Engineer: A lone arginine sits on a strand near the end of this target, a T9SS type A sorting domain-containing protein from Bernardetia sp., possibly shown here as just one domain. The binder is a nanobody, and I number both chains sequentially, without an antibody scheme.

The target sequence is LLVYPNPIQDVVKVKSKDKILAIDILNVQGQVVSSVQNSNTIKLNNVAKGMYLLKVTTDKGIQTKRIVKE

The starting nanobody is QVQLVESGGGSVQAGGSLRLSCAASGYTESILAVAWFRQAPGKGDERVAVIFIEDGVTNYADSVKGRFTISQDNAKNTVYLQMNSLKPEDTALYYCASISLDIRGRWVTNWGQGTQVTVSS

Predicted complex (target, then binder):
């Protein structure tokens, strides 16, 4: 699983060998701040600077990664 | 699911130190991040520190940088907040929260009940 760029300014792209079903961004307060379905790209231009958790749901499972928004 | 129990609060004089513990039980392998928050009387909640469990990366509020340290002990499923150089303004109810995934892959936030810290001048 590749997530780029990191740090992120406006847009996160995800590269996976598996089919991407969803991308969710969660803040450290437990709130989902952005979500997309059936896309390898999610926009964060309206998301405050900070650290977040990215959840990538694929047809083979779920992977998570810490990301930084600048 | 995940249960969080804080301990280590108490009363200290300004300049003193305390170490808070946040012990996790239940399905702890799914915990992704743990944060410490505090609530002073008549004020809103402040996130004090966060640790991301997989890579150990930490972040702190400006009000506590250089004085507080968050850390983890994976063998005990426990996250600590070391509080040094305490000031009266650090007086608050301190509580931890976890972000985890349940067995279906849904985000779950769990909250502890808190432990009181009182710093006298």
């Amino acid at each position: 699983l590749l997530v780029y760029p990191n740090p992120i300014q406006d847009v996160v792209k995800v590269k996976s060998k598996d089919k991407i079903l969803a991308i969710d961004i969660l803040n450290v307060q437990g709130q989902v701040v952005s979500s997309v379905q059936n896309s390898n790209t999610i926009k964060l231009n309206n998301v405050a600077k900070g650290m977040y958790l990215l959840k990538v749901t694929t047809d083979k499972g779920i992977q998570t990664k810490r990301i930084v928004k600048e | 699911q995940v249960q969080l129990v804080e301990s280590g609060g108490g009363s200290v004089q300004a300049g003193g130190s305390l170490r808070l513990s946040c012990a996790a039980s239940g399905y702890t392998e799914s915990i992704l991040a743990v944060a410490w928050f505090r609530q002073a009387p008549g004020k809103g909640d402040e996130r004090v520190a966060v640790i991301f469990i997989e890579d150990g990366v930490t972040n702190y509020a400006d009000s506590v940088k250089g004085r507080f340290t968050i850390s983890q002990d994976n063998a005990k499923n426990t996250v600590y907040l070391q509080m040094n150089s305490l000031k009266p303004e650090d007086t608050a109810l301190y509580y931890c929260a976890s972000i985890s995934l349940d067995i279906r892959g849904r985000w779950v936030t769990n909250w502890g009940q808190g432990t009181q810290v009182t710093v006298s001048s």

Analyst: Every structure and every effect on binding here comes from a model's prediction and its rating of the interface, with nothing measured. The model cannot place the starting nanobody on the target with confidence. Each design is compared with the parent sequence, meaning the best one so far.

Engineer: What does D55Q do in the binder's CDR2?

Analyst: It is inferior by the score and is dropped. Glutamine removes a negative charge and lengthens the side chain, but neither version docks reliably, so no particular contact accounts for the result.

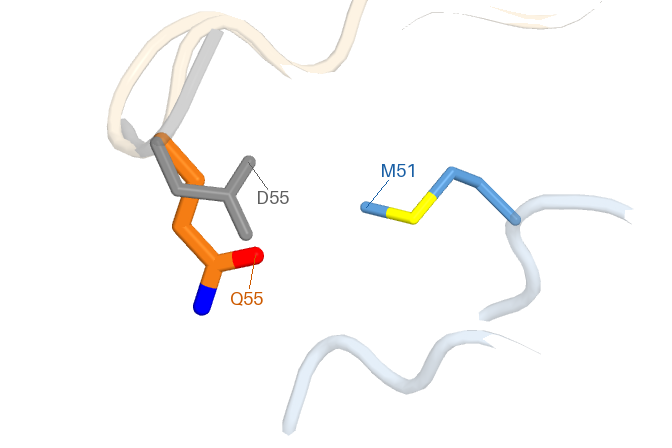
D55Q near target M51, with the old binder laid onto the new pose; in close-ups the old side chain is gray, the new one orange and target residues blue. Each close-up shows one of several predicted models, with close polar atoms joined by dashes; a bond that most other predictions lack is treated as absent in the text.

Engineer: And I99V together with G105F, both in CDR3?

Analyst: Predicted affinity falls, so the starting sequence stays. One change trims a branched side chain and the other replaces flexible glycine with a large ring. The placement remains uncertain, and their effects cannot be separated.

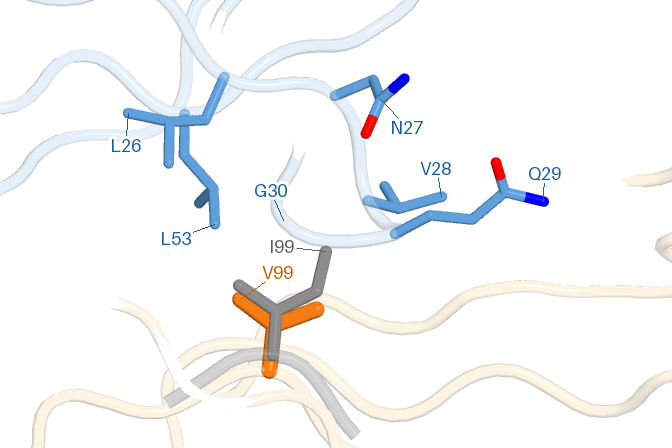
I99V beside target L26, V28, Q29, G30 and L53.

Engineer: How about L101F with T109I, also in CDR3?

Analyst: The calculation disfavors the pair, and neither is kept. Both make the loop more hydrophobic, and isoleucine gives up threonine's hydroxyl, yet no dependable binding arrangement emerges.

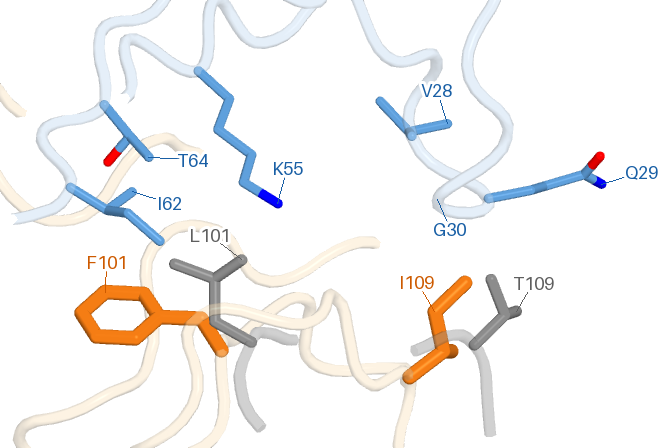
T109I and L101F with target V28, Q29, G30, K55, I62 and T64.

Engineer: What happens with L101D and R104L in that loop?

Analyst: They are expected to reduce affinity and are discarded. Adding an acid while removing an arginine makes CDR3 more negative, but without a trustworthy complex I cannot tie the result to charge.

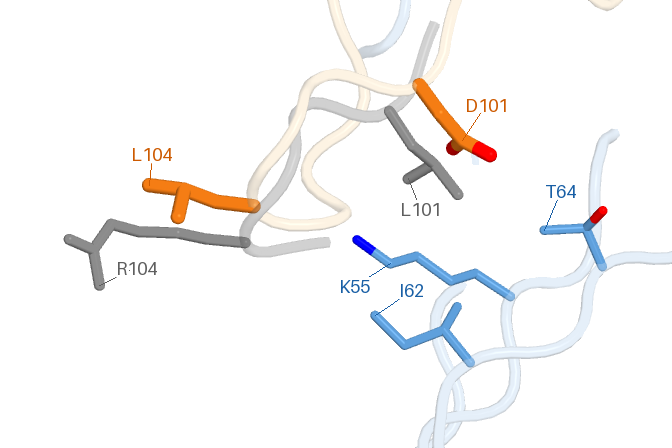
L101D and R104L near target K55, I62 and T64.

Engineer: What about G105I alone in CDR3?

Analyst: This design is inferior by the score, leaving the parent sequence unchanged. Isoleucine adds bulk and restricts the backbone. Either could matter, though the docking is still unresolved.

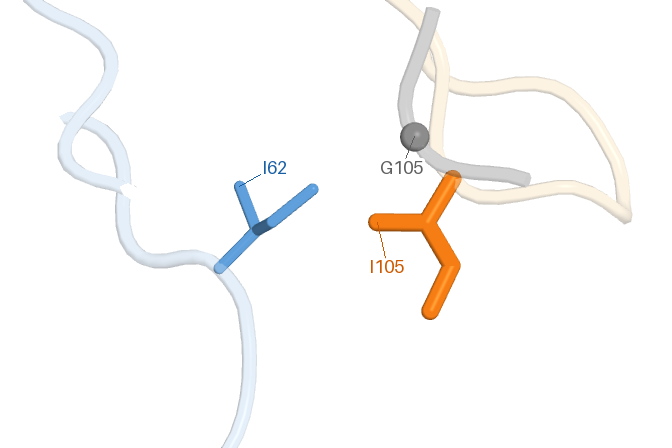
G105I near target I62.

Engineer: Back in CDR2, what does D55E give?

Analyst: Predicted affinity falls, and aspartate stays. Glutamate retains the charge on a longer side chain, so charge alone seems not to be enough here. There are still no reliable contacts to compare.

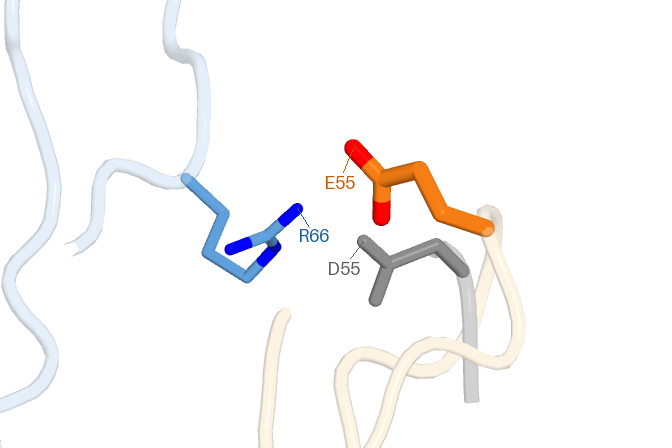
D55E near target R66.

Engineer: How does A33L in CDR1 fare?

Analyst: It is predicted to stabilize the complex and joins the parent sequence. The nanobody now settles into a credible position, with its L33 against V28 on a target loop and L53 on a target strand. Leucine probably reaches across this hydrophobic patch where alanine is too short. This also gives us an interface against which to read other changes.

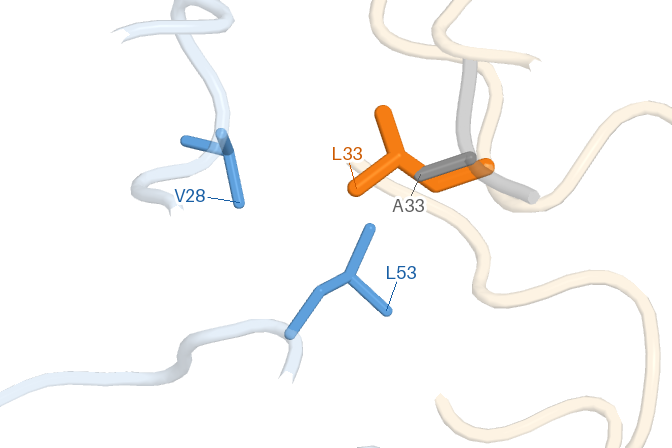
A33L beside target V28 and L53.

Engineer: What comes of F52P in CDR2 with G105A in CDR3?

Analyst: The calculation strongly disfavors them, and both are dropped. In the parent sequence, binder F52 lies against target M51, L53 and R66, while binder G105 makes a backbone hydrogen bond to target K55. The variant loses its defined placement. Proline removes a broad aromatic surface and alanine may constrain the loop, but I cannot apportion the loss.

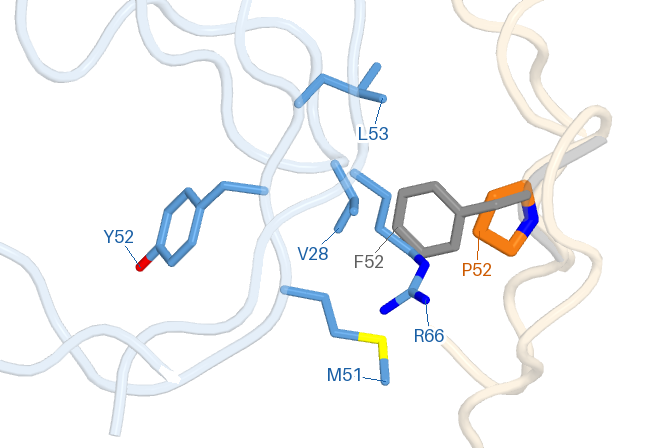
F52P near target V28, M51, Y52, L53 and R66, with the variant laid onto the earlier design's pose.

Engineer: And V57D in CDR2 combined with I99D in CDR3?

Analyst: Predicted affinity falls steeply, so neither carries forward. Binder V57 rests on target M51 and R66, and binder I99 on target L26, V28 and G30. With the aspartates, the model no longer finds a convincing fit. Burying charges against mostly nonpolar surfaces is a plausible cost, although either change could be responsible.

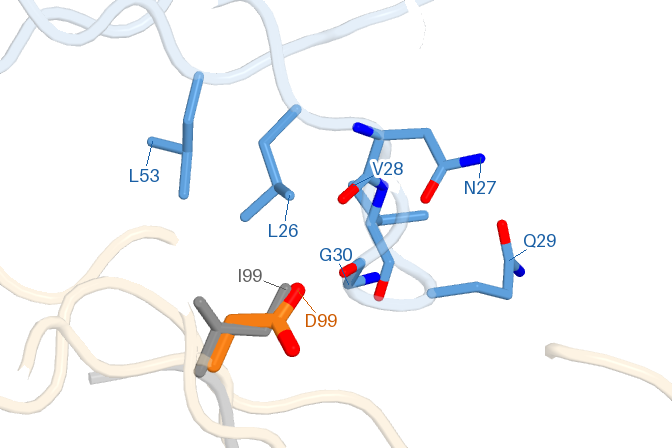
I99D near target L26, V28, Q29, G30 and L53, with the variant laid onto the earlier design's pose.

Engineer: What does G105V do in CDR3 of this parent sequence?

Analyst: It is predicted to destabilize the complex, and glycine is retained. The docking becomes uncertain, taking with it the backbone hydrogen bond to target K55. Valine still has a backbone able to make such a bond, so I infer that the loop needs glycine's flexibility or small size. That fits the designs with phenylalanine, isoleucine and alanine here, though only isoleucine and valine appear alone.

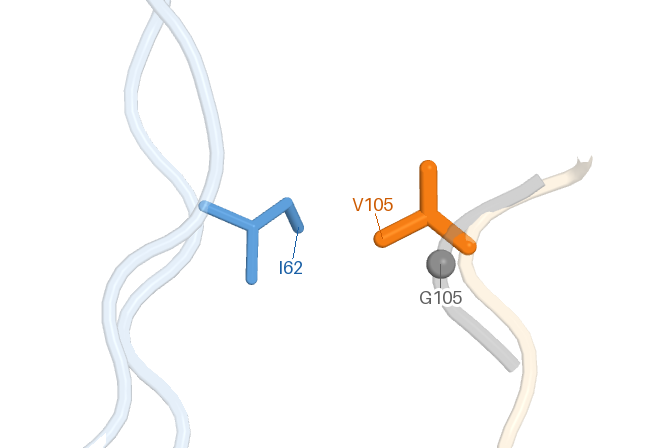
G105V near target I62.

Engineer: What about L32K in CDR1 with W107V in CDR3?

Analyst: The pair is superior by the score, and both enter the parent sequence. Binder K32 touches target L53 just as leucine does, presumably through the hydrocarbon part of its side chain. Binder W107 covers target L26, L53 and K55, whereas V107 meets L26 and G30. Binder I99 also gains target Q29 and gives up L26. The smaller valine may let CDR3 sit differently against that target loop, but neither change can claim the gain alone.

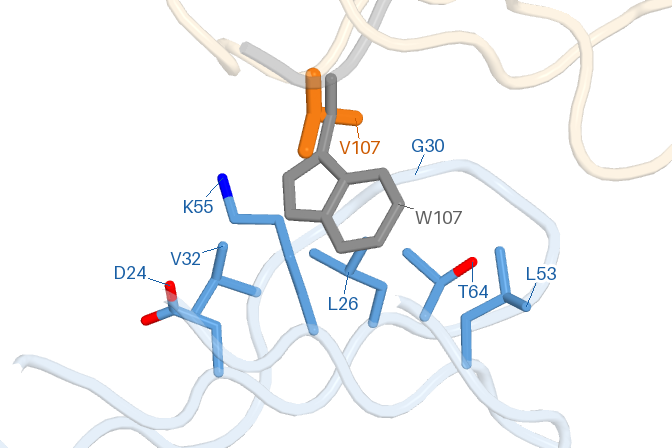
W107V among target residues including L26, G30, L53 and K55.

Engineer: How do F52W in CDR2 and R104G in CDR3 compare?

Analyst: They are expected to reduce affinity and are not retained. Binder W52 keeps phenylalanine's contacts with target M51, L53 and R66, and adds V28 and Y52. Binder position 104 only grazes target I62 either way. Meanwhile, binder L33 loses target L53, and binder V107 trades target G30 for K55. The larger ring may displace its neighbors, or the new glycine may loosen CDR3. A wider footprint at one position need not improve the whole fit.

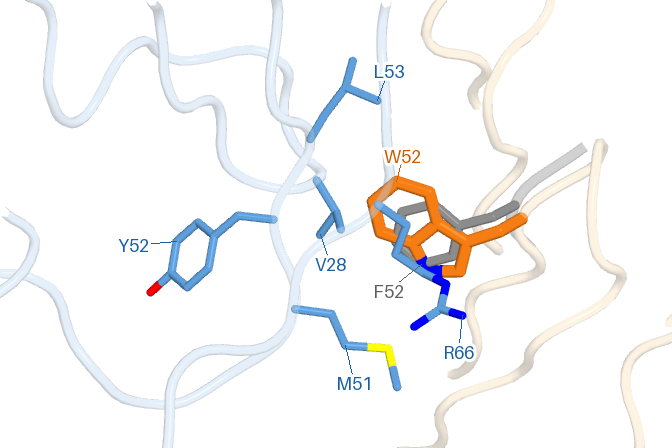
F52W beside target V28, M51, Y52, L53 and R66.

Engineer: What is the effect of L33F in CDR1?

Analyst: The calculation disfavors it, so leucine stays. Phenylalanine touches the same target residues, V28 and L53, so the contacts do not explain the difference. Since leucine also outranks alanine, I suspect this spot suits a medium-sized aliphatic side chain better than a tiny one or a rigid ring.

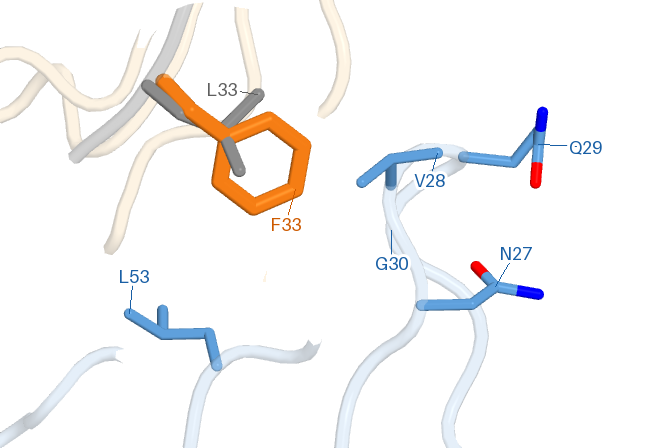
L33F with target N27, V28, Q29, G30 and L53.

Engineer: And V57E on its own in CDR2?

Analyst: Predicted affinity falls, and valine is kept. Glutamate still touches target R66 but leaves M51, and it shows no salt bridge despite the nearby positive charge. Binder D55 gains a packing contact with target R66, while binder L33 comes away from target L53. Nonpolar cover for the methionine seems more useful than another acid, which also fits the design containing V57D.

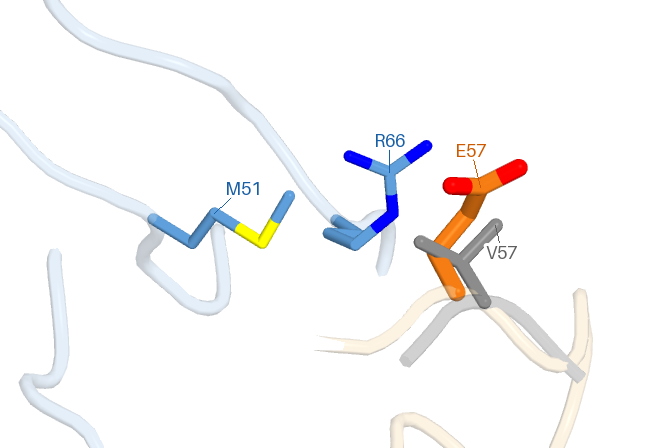
V57E beside target M51 and R66.

Engineer: What does I99V in CDR3 do by itself on the current parent sequence?

Analyst: It is expected to enhance affinity substantially and is carried forward. Binder I99 contacts target V28, Q29 and G30, while valine keeps only Q29 and G30. A lost contact does not explain a gain, but one fewer carbon may relieve crowding against the target loop. The earlier design with I99V also contains G105F and lacks the changes kept since, so it is no clean test of valine.

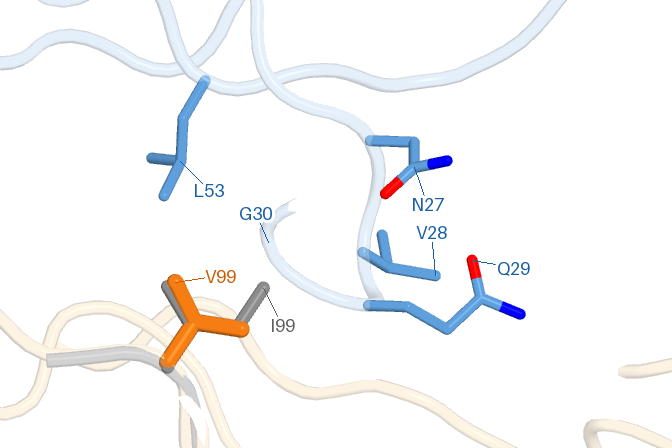
I99V with target N27, V28, Q29, G30 and L53.

Engineer: How does D55E in CDR2 fare in this background?

Analyst: It is far inferior by the score and is dropped. Binder D55 forms a salt bridge with target R66. Glutamate instead hydrogen-bonds to that arginine's backbone, and binder V57 loses target M51. The extra methylene probably puts the charge out of register and shifts CDR2. A need for a short acid agrees with the results for both glutamine and glutamate in the starting sequence.

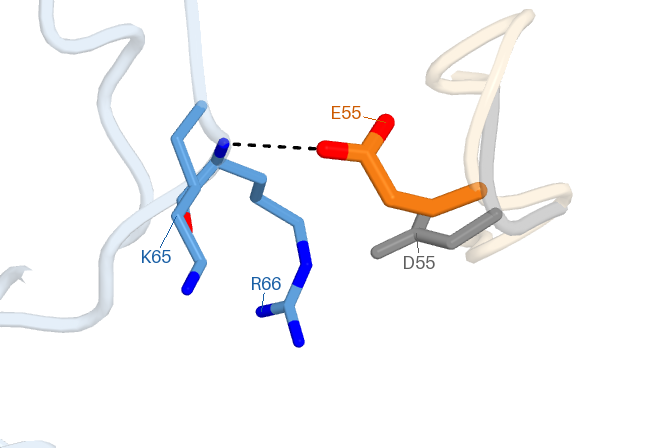
D55E near target K65 and R66.

Engineer: What about S30G in the binder's CDR1?

Analyst: Predicted affinity is essentially unchanged, and the parent sequence keeps serine. Neither residue makes a persistent contact with the target, which is probably why removing the side chain matters so little.

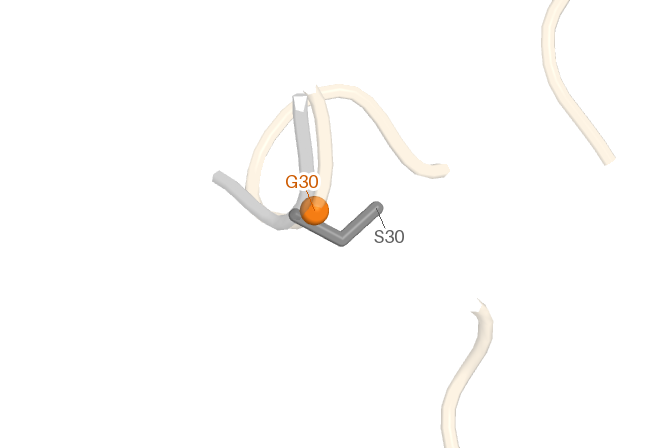
S30G, with no target residue close enough to be drawn.

Engineer: Which design comes out best overall?

Analyst: The one carrying L32K, A33L, I99V and W107V. It is far superior to the start by the score, although its predicted interface has only moderate confidence.

Its sequence is QVQLVESGGGSVQAGGSLRLSCAASGYTESIKLVAWFRQAPGKGDERVAVIFIEDGVTNYADSVKGRFTISQDNAKNTVYLQMNSLKPEDTALYYCASVSLDIRGRVVTNWGQGTQVTVSS

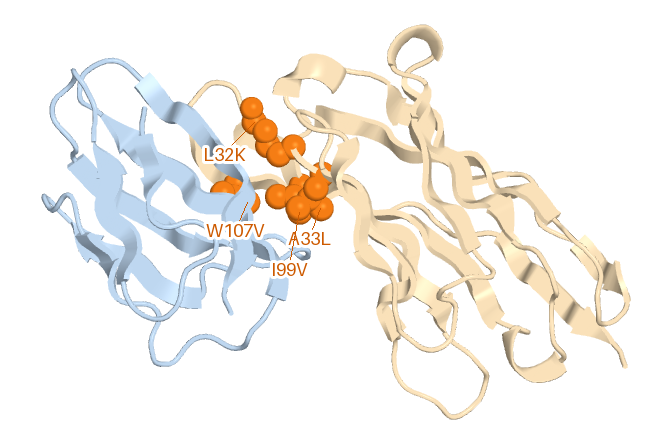
The whole final complex, with the target pale blue, the binder pale orange and side chains that differ from the start as orange spheres.

Engineer: What does this target want from a binder?

Analyst: The predictions favor closely fitted nonpolar side chains with a well-placed acid. Binder L33 bridges target V28 and L53, F52 spans target M51, L53 and R66, and V57 covers target M51 and R66. At binder position 55, they favor aspartate for its salt bridge to that arginine.

In CDR3, they favor a compact valine at 99 against target Q29 and G30, and glycine at 105, whose backbone bonds to target K55. Binder V107 on target L26 and G30, and binder K32 on target L53, are supported only as a pair.

Other modelled contacts have no isolated test. Binder F37 lies on target Q29, V50 on target V28, N59 on target M51 and L101 on target K55, while binder T109 hydrogen-bonds to the backbone of target Q29.

On the binder, the predictions argue against an aromatic ring at 33, a longer side chain at 55, an acid at 57 and branched residues at 105. Less directly, they discourage proline or tryptophan at 52 and aspartate at 99. They favor side chains sized to their spot over ones that simply touch more of the target.